The target is ribosome-binding factor A, from a bacterium.

Target: MSNLLRQNSDGPRRPLRLGAELEREMPGMIREIVDVPTDMIVSVTGVSVTDDLSLAEVFFSVIGQSMTGVALERLLNKNRGKFRTAIAKRFVMRHHPDVKFRYDETPAKAARIEELLKQVRSGDL

Starting binder, 65 residues: QARDRLRSSRRIARSRYLARYFYRAFDYLESRLERAIAAGDRRAVRRVSRRYYALLREYRRFLRQ

Predicted starting complex, target first:
């Protein structure tokens, strides 16, 4: 991607750039590292990286019945060491962040509101 | 070292607080929308809709921080 070199990689803050890259890669890493039941859809809703790049907090949501979001949060956090190792293999960096997962129900709430508004507009309600 | 870990801990705590705040705010808007629909209150539906999109913009900004 010549765009990154052309734009001077320091233009956006490094934590924001790392956060964006992790958000893109994390769904695949999750499925590689933990056995997510096949009926579960896991979405990464955001990644927040500290300014010193020492910690990445990964927000995720889940749709499905086999496992609660709270249970999946525990499972993911139990495997933080494996995620650190996977990040080290995928990203060339001097320091690799610790990873912490947070279950986020907000997208499901927003989707429900969108559905209700759509139904009102179509006359179904 | 220890100072850096303390700053990281504060960011995690703030992120958790804000994430919970947004969840509660959306949950409240969902409840208001359901009640407005049940009451046939079209004006309340429009008011909730405007607040929802404003909140959604703030939530997206939080995720990009």
């Amino acid at each position: 991607m010549s765009n990154l070199l052309r734009q001077n990689s320091d233009g956006p803050r490094r934590p924001l750039r790392l956060g964006a890259e992790l958000e893109r890669e994390m769904p695949g890493m999750i499925r590689e590292i933990v056995d997510v039941p096949t009926d579960m859809i896991v979405s990464v809703t955001g990644v927040s990286v500290t300014d010193d790049l020492s910690l990445a907090e990964v927000f995720f949501s889940v749709i499905g019945q086999s496992m609660t979001g709270v249970a999946l949060e525990r499972l993911l956090n139990k495997n933080r060491g494996k995620f650190r190792t996977a990040i080290a293999k995928r990203f060339v960096m001097r320091h690799h962040p610790d990873v912490k997962f947070r279950y986020d129900e907000t997208p499901a709430k927003a989707a429900r509101i969108e559905e209700l508004l759509k139904q009102v507009r179509s006359g179904d309600l | 070292q220890a100072r850096d870990r303390l700053r990281s801990s504060r960011r995690i705590a703030r992120s958790r607080y804000l994430a919970r705040y947004f969840y509660r705010a959306f949950d409240y808007l969902e409840s208001r929308l359901e009640r407005a629909i049940a009451a046939g209150d079209r004006r309340a539906v429009r008011r909730v809709s405007r607040r929802y999109y404003a909140l959604l913009r703030e939530y997206r900004r939080f995720l990009r921080q």

Nobody has measured affinity for any of these designs; the structures and the binding outcomes alike are computed predictions.

The first mutant was E30P/L56F, made on the starting design, which served as the baseline. E30, in the binder's first helix, formed salt bridges with the target's K109 and R112 and packed against R112 and I113. L56, in the second helix, only grazed the target's E114. The E30P/L56F variant is predicted to bind much less strongly. The model gave no trustworthy placement, so there were no new contacts to read. Proline tends to break helices and carries no charge, which may be the reason, though F56 came along too. The baseline stayed put.

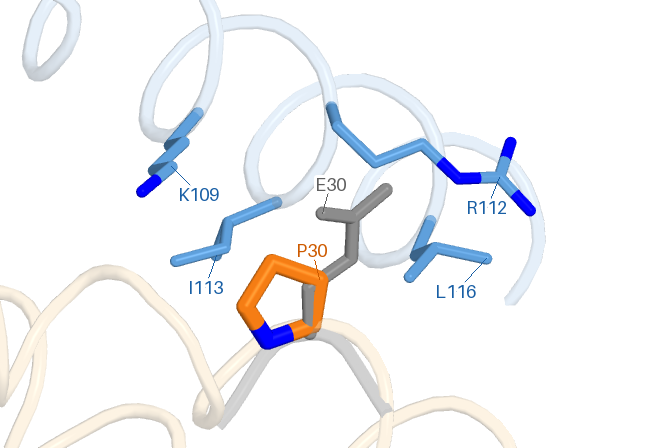
E30P, with the old side chain in gray, the new one in orange, and the target's K109, R112, I113 and L116 in blue. These views use one predicted model apiece and draw its polar contacts as dashes; the discussion ignores those that don't recur across predictions.

Next came F26E/D27S. F26 packed on the target's T106 and I113, while its neighbor D27 packed on K109 and formed a salt bridge with it. So here's the deal with the F26E/D27S variant: it is predicted to bind the target far worse. Again the model couldn't place the binder with confidence. The pair swapped an aromatic ring for a charge and removed the partner of K109; either could have hurt, and we can't separate them. Neither mutation was kept.

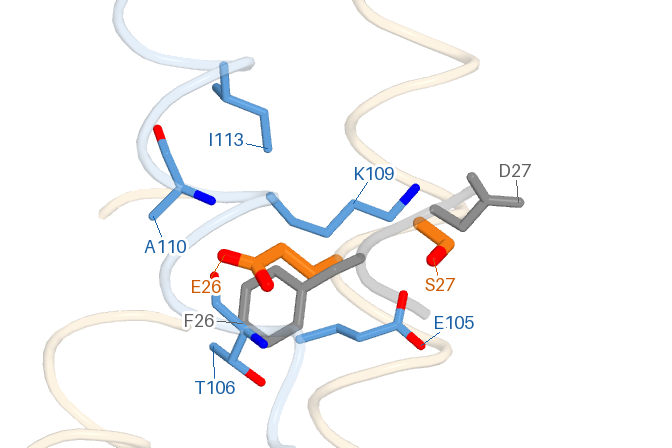
F26E and D27S beside the target's E105, T106, K109, A110 and I113.

Then I12M/V45I. I12 sat against the target's L55 and K100, and V45, on the second helix, lightly touched L117 and V120. The I12M/V45I substitution is predicted to be neutral with respect to affinity for the target. M12 kept both of its neighbors, and I45 still brushed V120. Both mutations traded one greasy side chain for another, which probably explains the small effect. The baseline didn't change.

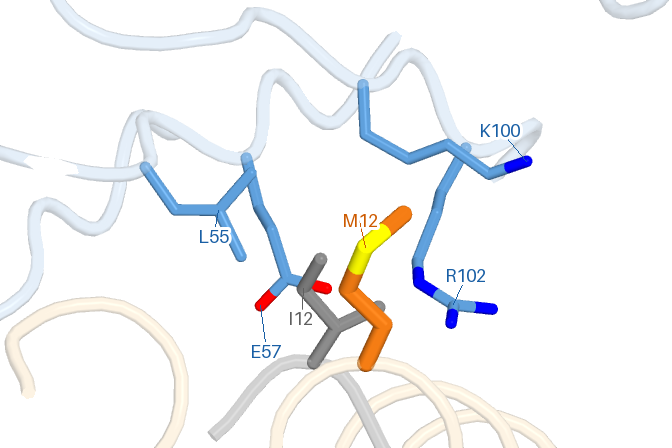
I12M near the target's L55, E57, K100 and R102.

The next mutant was Y23Q/F26L. Y23 packed on the target's E105 and K109, and its backbone hydrogen-bonded to T106; F26 we've met. According to the prediction, the Y23Q/F26L variant binds the target no differently from the baseline. Q23 kept E105 and K109 but lost the backbone bond. L26 still packed on T106 and I113, and added K109 and A110. That suggests position 26 can use a greasy side chain without a ring. We moved on from the same baseline.

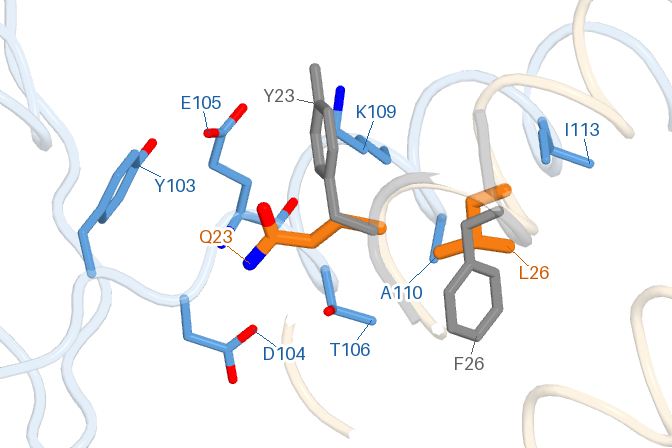
Y23Q and F26L among target residues Y103 through A110, and I113.

R20E/R64K followed. R20 lay near the target's R102, positive beside positive, and R64 made slight contact with L16. The R20E/R64K variant is predicted to bind about as strongly. E20 did form a salt bridge with R102, as its charge would suggest, and K64 stayed near L16. The new salt bridge brought no predicted gain, and the contacts don't say why. Neither mutation went forward.

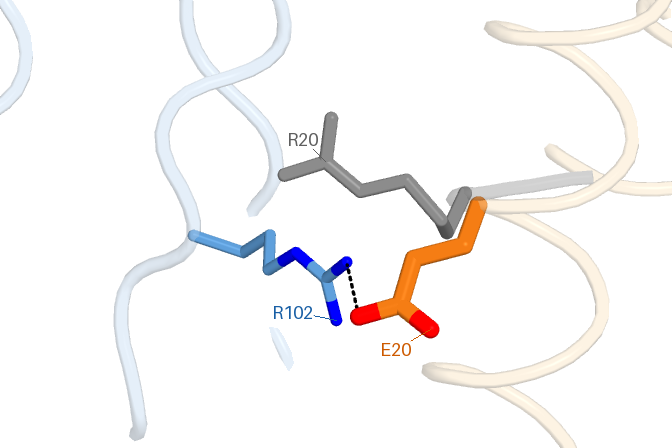
R20E facing the target's R102.

In S49L/Y59S, both mutations were on the second helix. S49 packed on the target's L117. Y59 hydrogen-bonded to D104 and packed on T106. So here's the deal with the S49L/Y59S variant: it is predicted to bind the target far worse. There was no reliable pose to inspect. Serine is too small to replace the tyrosine's ring, so losing Y59 may have mattered, but L49 could share the blame. The baseline held.

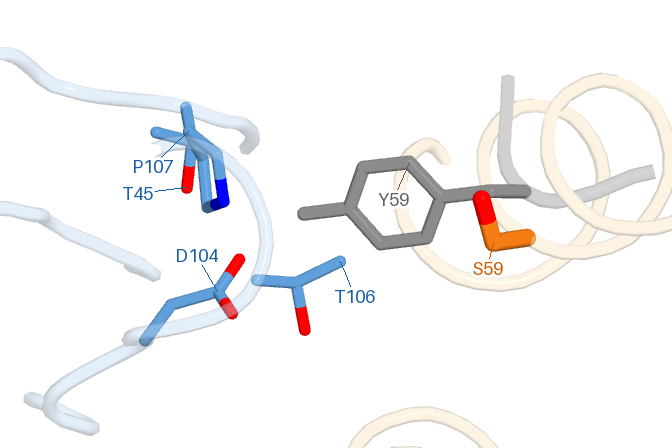
Y59S, laid onto the earlier design's pose, near the target's T45, D104, T106 and P107.

Y52R/Y53R changed two neighboring tyrosines. Y52 hydrogen-bonded to E114 and to the backbone of A110, and packed on A110, I113 and E114. Y53 hydrogen-bonded to E114 and packed on E114 and L117. The Y52R/Y53R substitution is predicted to reduce affinity for the target. R52 held on, even gaining a salt bridge with E114, but R53 had no lasting contact and the binder shifted. Arginine is a poor stand-in for a ring against L117, which may be part of it. Both tyrosines stayed.

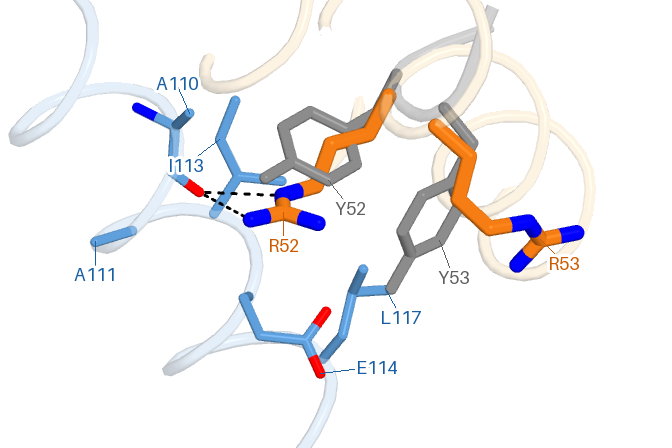
Y52R and Y53R beside the target's A110, A111, I113, E114 and L117.

S8A/I12V was next. S8 hydrogen-bonded to the target's S54, and I12 again packed on L55 and K100. According to the prediction, the S8A/I12V variant binds the target about as well as the baseline. A8 can't make that hydrogen bond and only skimmed L55; V12 kept L55 but let go of K100. So the S8 bond seems to contribute little, at least in this pairing. Nothing was carried forward.

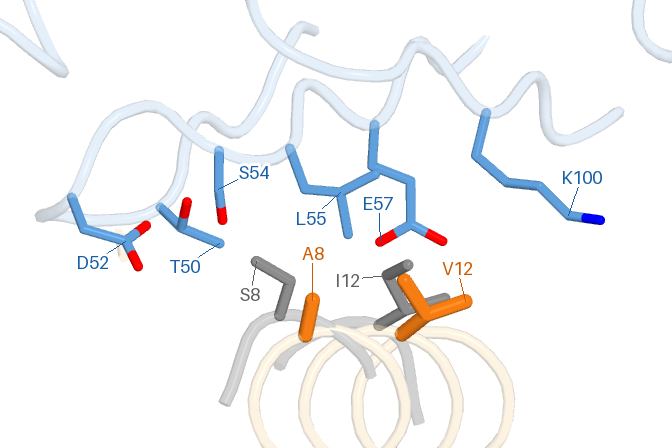
S8A and I12V around the target's T50, D52, S54, L55, E57 and K100.

I12V came back, this time with R16K. R16 packed on the target's R102 and hydrogen-bonded to it through its own backbone, despite the like charges of R102 and K100 nearby. The I12V/R16K variant is predicted to bind about as strongly. K16 still packed on R102 but without the backbone bond, and V12 now rested on K100 rather than L55. Arginine to lysine keeps the charge, and isoleucine to valine keeps the grease, so a small effect makes sense. The baseline remained the starting design.

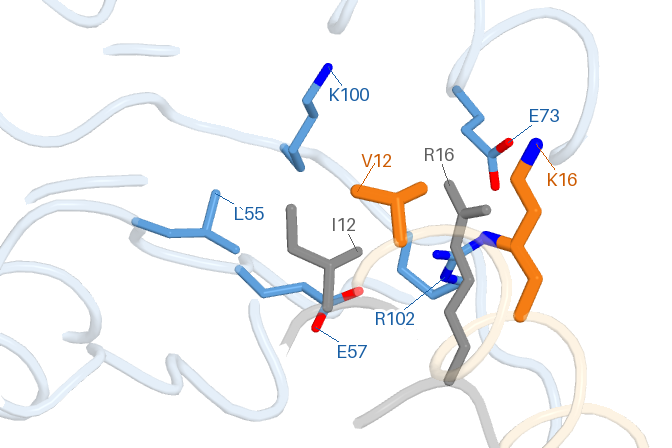
I12V and R16K near the target's L55, E57, E73, K100 and R102.

Now R3F/A19M. R3 had no steady contact with the target. A19, in the first helix, just touched F59, R102 and T106. So here's the deal with the R3F/A19M variant: it is predicted to bind the target better. F3 still had no steady contact, but M19 packed on F59, R102 and D104. The longer, greasy methionine plausibly filled space that alanine left empty, though we can't rule out a contribution from F3. Both mutations were kept, and this became the new baseline.

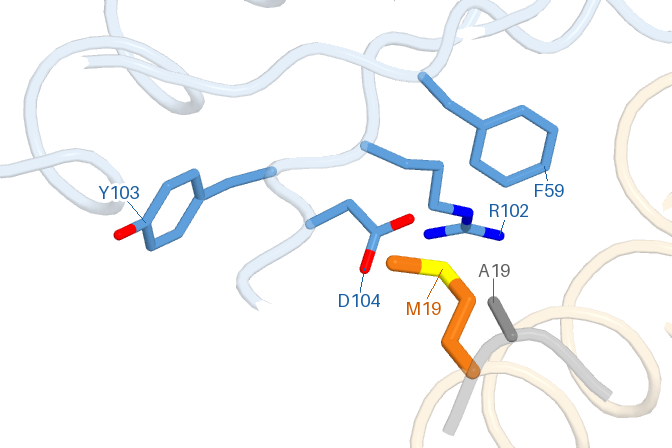
A19M beside the target's F59, R102, Y103 and D104.

On that baseline we had E30K/Y53K. E30 still had its salt bridges to the target's K109 and R112. Y53 packed on L117 and hydrogen-bonded to E114 and R121. The E30K/Y53K substitution is predicted to reduce affinity for the target. K30 kept packing on R112 and I113 but now sat close to K109, like charge against like, and K53 found no steady partner. Either change could account for the loss. Both were dropped.

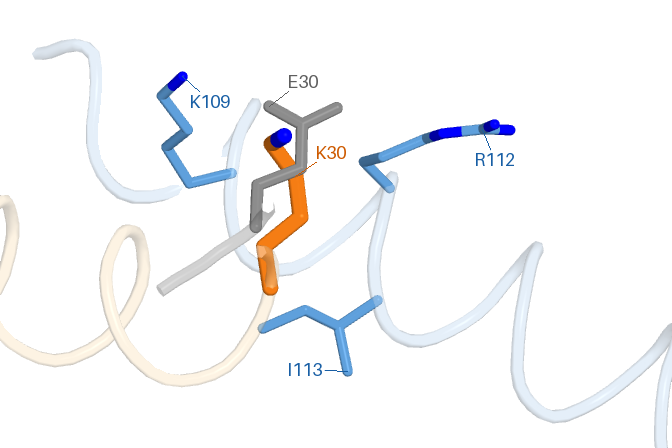
E30K near the target's K109, R112 and I113.

I12V/D27E came next. I12 packed on the target's L55, and D27 had its salt bridge and packing with K109. According to the prediction, the I12V/D27E variant binds the target worse than the baseline. V12 made only faint contact with E57 and R102. E27 still packed on K109, but the salt bridge was gone, even though the charge was the same. That loss may have contributed. The baseline stood.

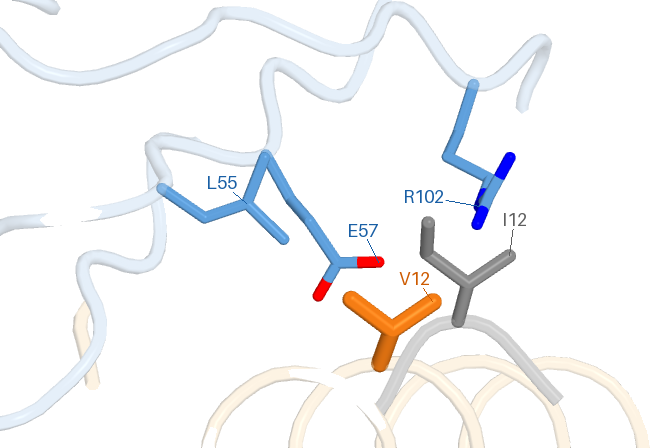
I12V with the target's L55, E57 and R102.

I37V/Y53I was another pair of swaps. I37 packed on the target's L116, V120 and L125, near the end of the first helix; Y53 was as before. The I37V/Y53I variant is predicted to bind much less strongly. V37 kept only L125, I53 moved onto I113, and the whole binder shifted. Isoleucine can't hydrogen-bond through its side chain as tyrosine did, and valine is smaller than isoleucine; the shift could reflect either. Neither was retained.

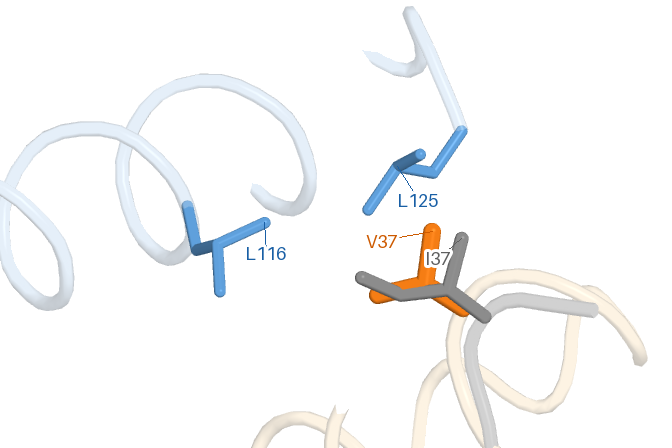
I37V by the target's L116 and L125, with the old binder laid onto the new pose.

With I12H/D27E, D27E returned beside a different partner. I12 was on the target's L55, D27 on K109. So here's the deal with the I12H/D27E variant: it is predicted to bind the target about the same. H12 left L55, then packed on and hydrogen-bonded to R102. E27 again packed on K109 without the salt bridge. Perhaps the polar contact at 12 made up for what was lost. The baseline was unchanged.

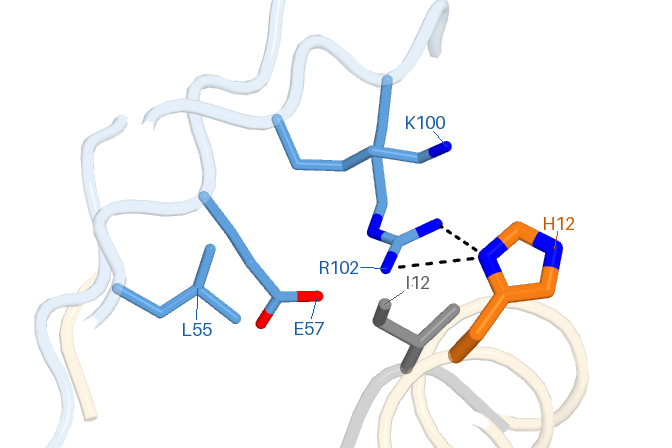
I12H near the target's L55, E57, K100 and R102.

E30T/Y59E took away one acid and added another. E30 had its salt bridges to the target's K109 and R112; Y59 hydrogen-bonded to D104 and packed on D104 and T106. The E30T/Y59E substitution is predicted to reduce affinity for the target. T30 made only light contacts, and E59 still packed on T106 but now put a negative charge close to D104. Lost attraction and new repulsion would both point the same way. We went back to the baseline.

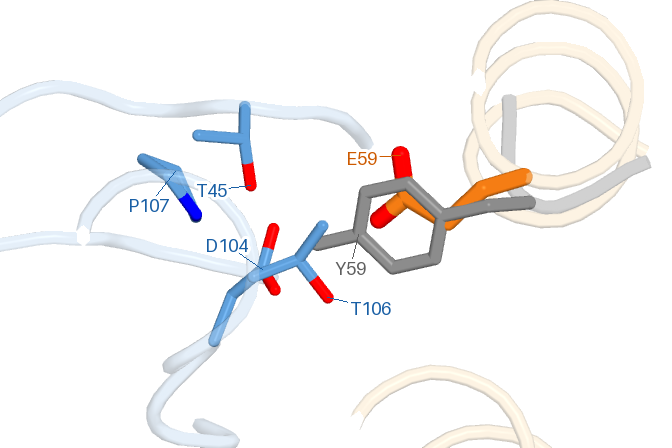
Y59E beside the target's T45, D104, T106 and P107.

D27Y/L56Y added two tyrosines. D27 had its salt bridge to the target's K109, and L56 barely met E114. According to the prediction, the D27Y/L56Y variant binds the target no differently from the baseline. Y27 gave up the charge pairing but still packed on K109, and Y56 picked up packing on A110. That new contact may have offset the lost salt bridge. Neither tyrosine was adopted.

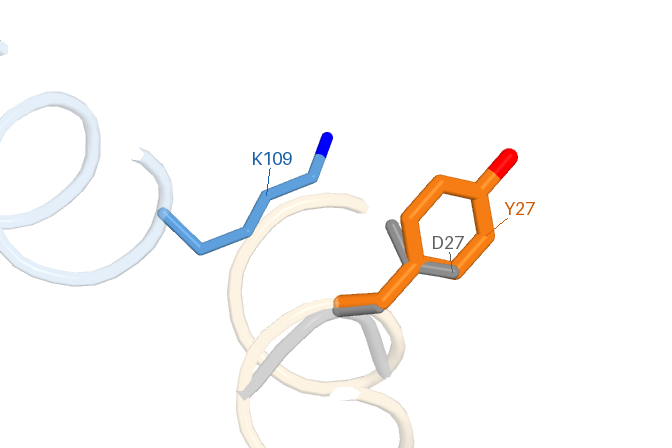
D27Y against the target's K109.

Y23P/E34R put a proline into the first helix. Y23 packed on the target's E105 and K109, and E34 had a salt bridge with R112. The Y23P/E34R variant is predicted to bind more strongly. P23 kept K109, and R34 packed on L116 in place of the salt bridge. Nearby, L18 now packed on F59 and F26 on K109, while several contacts near the start of the helix disappeared. The contacts don't clearly explain the gain, or which mutation earned it. Both were carried forward into a new baseline.

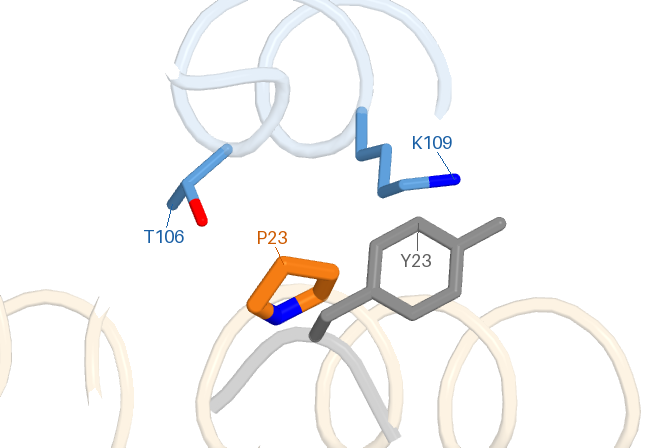
Y23P by the target's T106 and K109, with the old binder laid onto the new pose.

F22Y/Y59H was made on that one. F22 only brushed the target's T106, while Y59 hydrogen-bonded to D104 and packed on T106 and P107. So here's the deal with the F22Y/Y59H variant: it is predicted to bind the target worse. Y22 still just brushed T106. H59 hydrogen-bonded to both D104 and T106 but lost P107. Histidine's smaller ring may cover less of the surface, though F22Y is not cleared. These were left out.

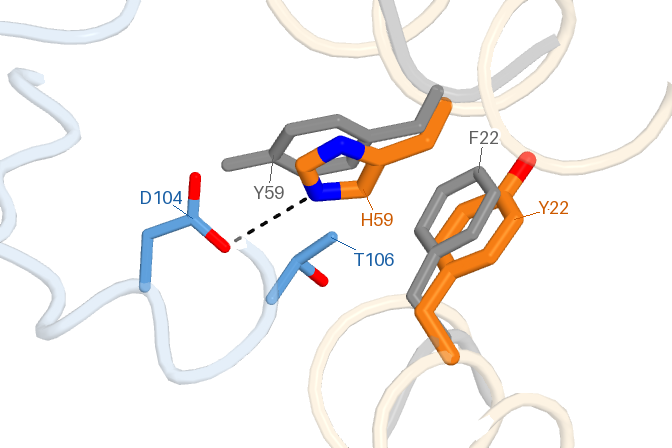
F22Y and Y59H near the target's D104 and T106, with the old binder laid onto the new pose.

So the overall best was the Y23P/E34R mutant, carrying R3F, A19M, Y23P and E34R together, and it is predicted to bind far better than the starting design.

Final binder: QAFDRLRSSRRIARSRYLMRYFPRAFDYLESRLRRAIAAGDRRAVRRVSRRYYALLREYRRFLRQ

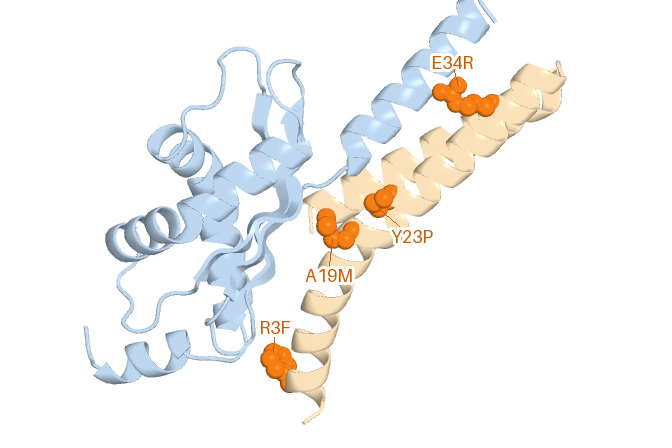
The whole final complex, with the target in pale blue, the binder in pale orange, and the side chains that differ from the start as orange spheres.

What does this target want? The predictions favor a greasy strip on the first helix: F26 or leucine against T106 and I113, then L33 and I37 toward L116, L117, V120 and L125. L33 was never varied, and I37 only alongside Y53. M19 looks useful over F59, in a mutant that also carried F3.

Around that strip, charge matters in places. An acid at 30 suits R112, and proline, lysine and threonine there all came with predicted losses, each beside another mutation. D27 pairs with K109, but position 27 is not strict: tyrosine was tolerated, and glutamate's result depended on its partner. The acid at 34 was dispensable, at least alongside P23.

On the second helix, keep tyrosines at 52, 53 and 59, which combine a ring with hydrogen bonding. Every mutant that replaced Y53 or Y59 was predicted to be worse, though never with that change alone. Avoid putting an acid near D104 or a lysine near K109. Positions 8, 12, 16 and 20 look more forgiving. And treat proline with care: it came with a predicted gain at 23 and a large predicted loss at 30, in both cases with company.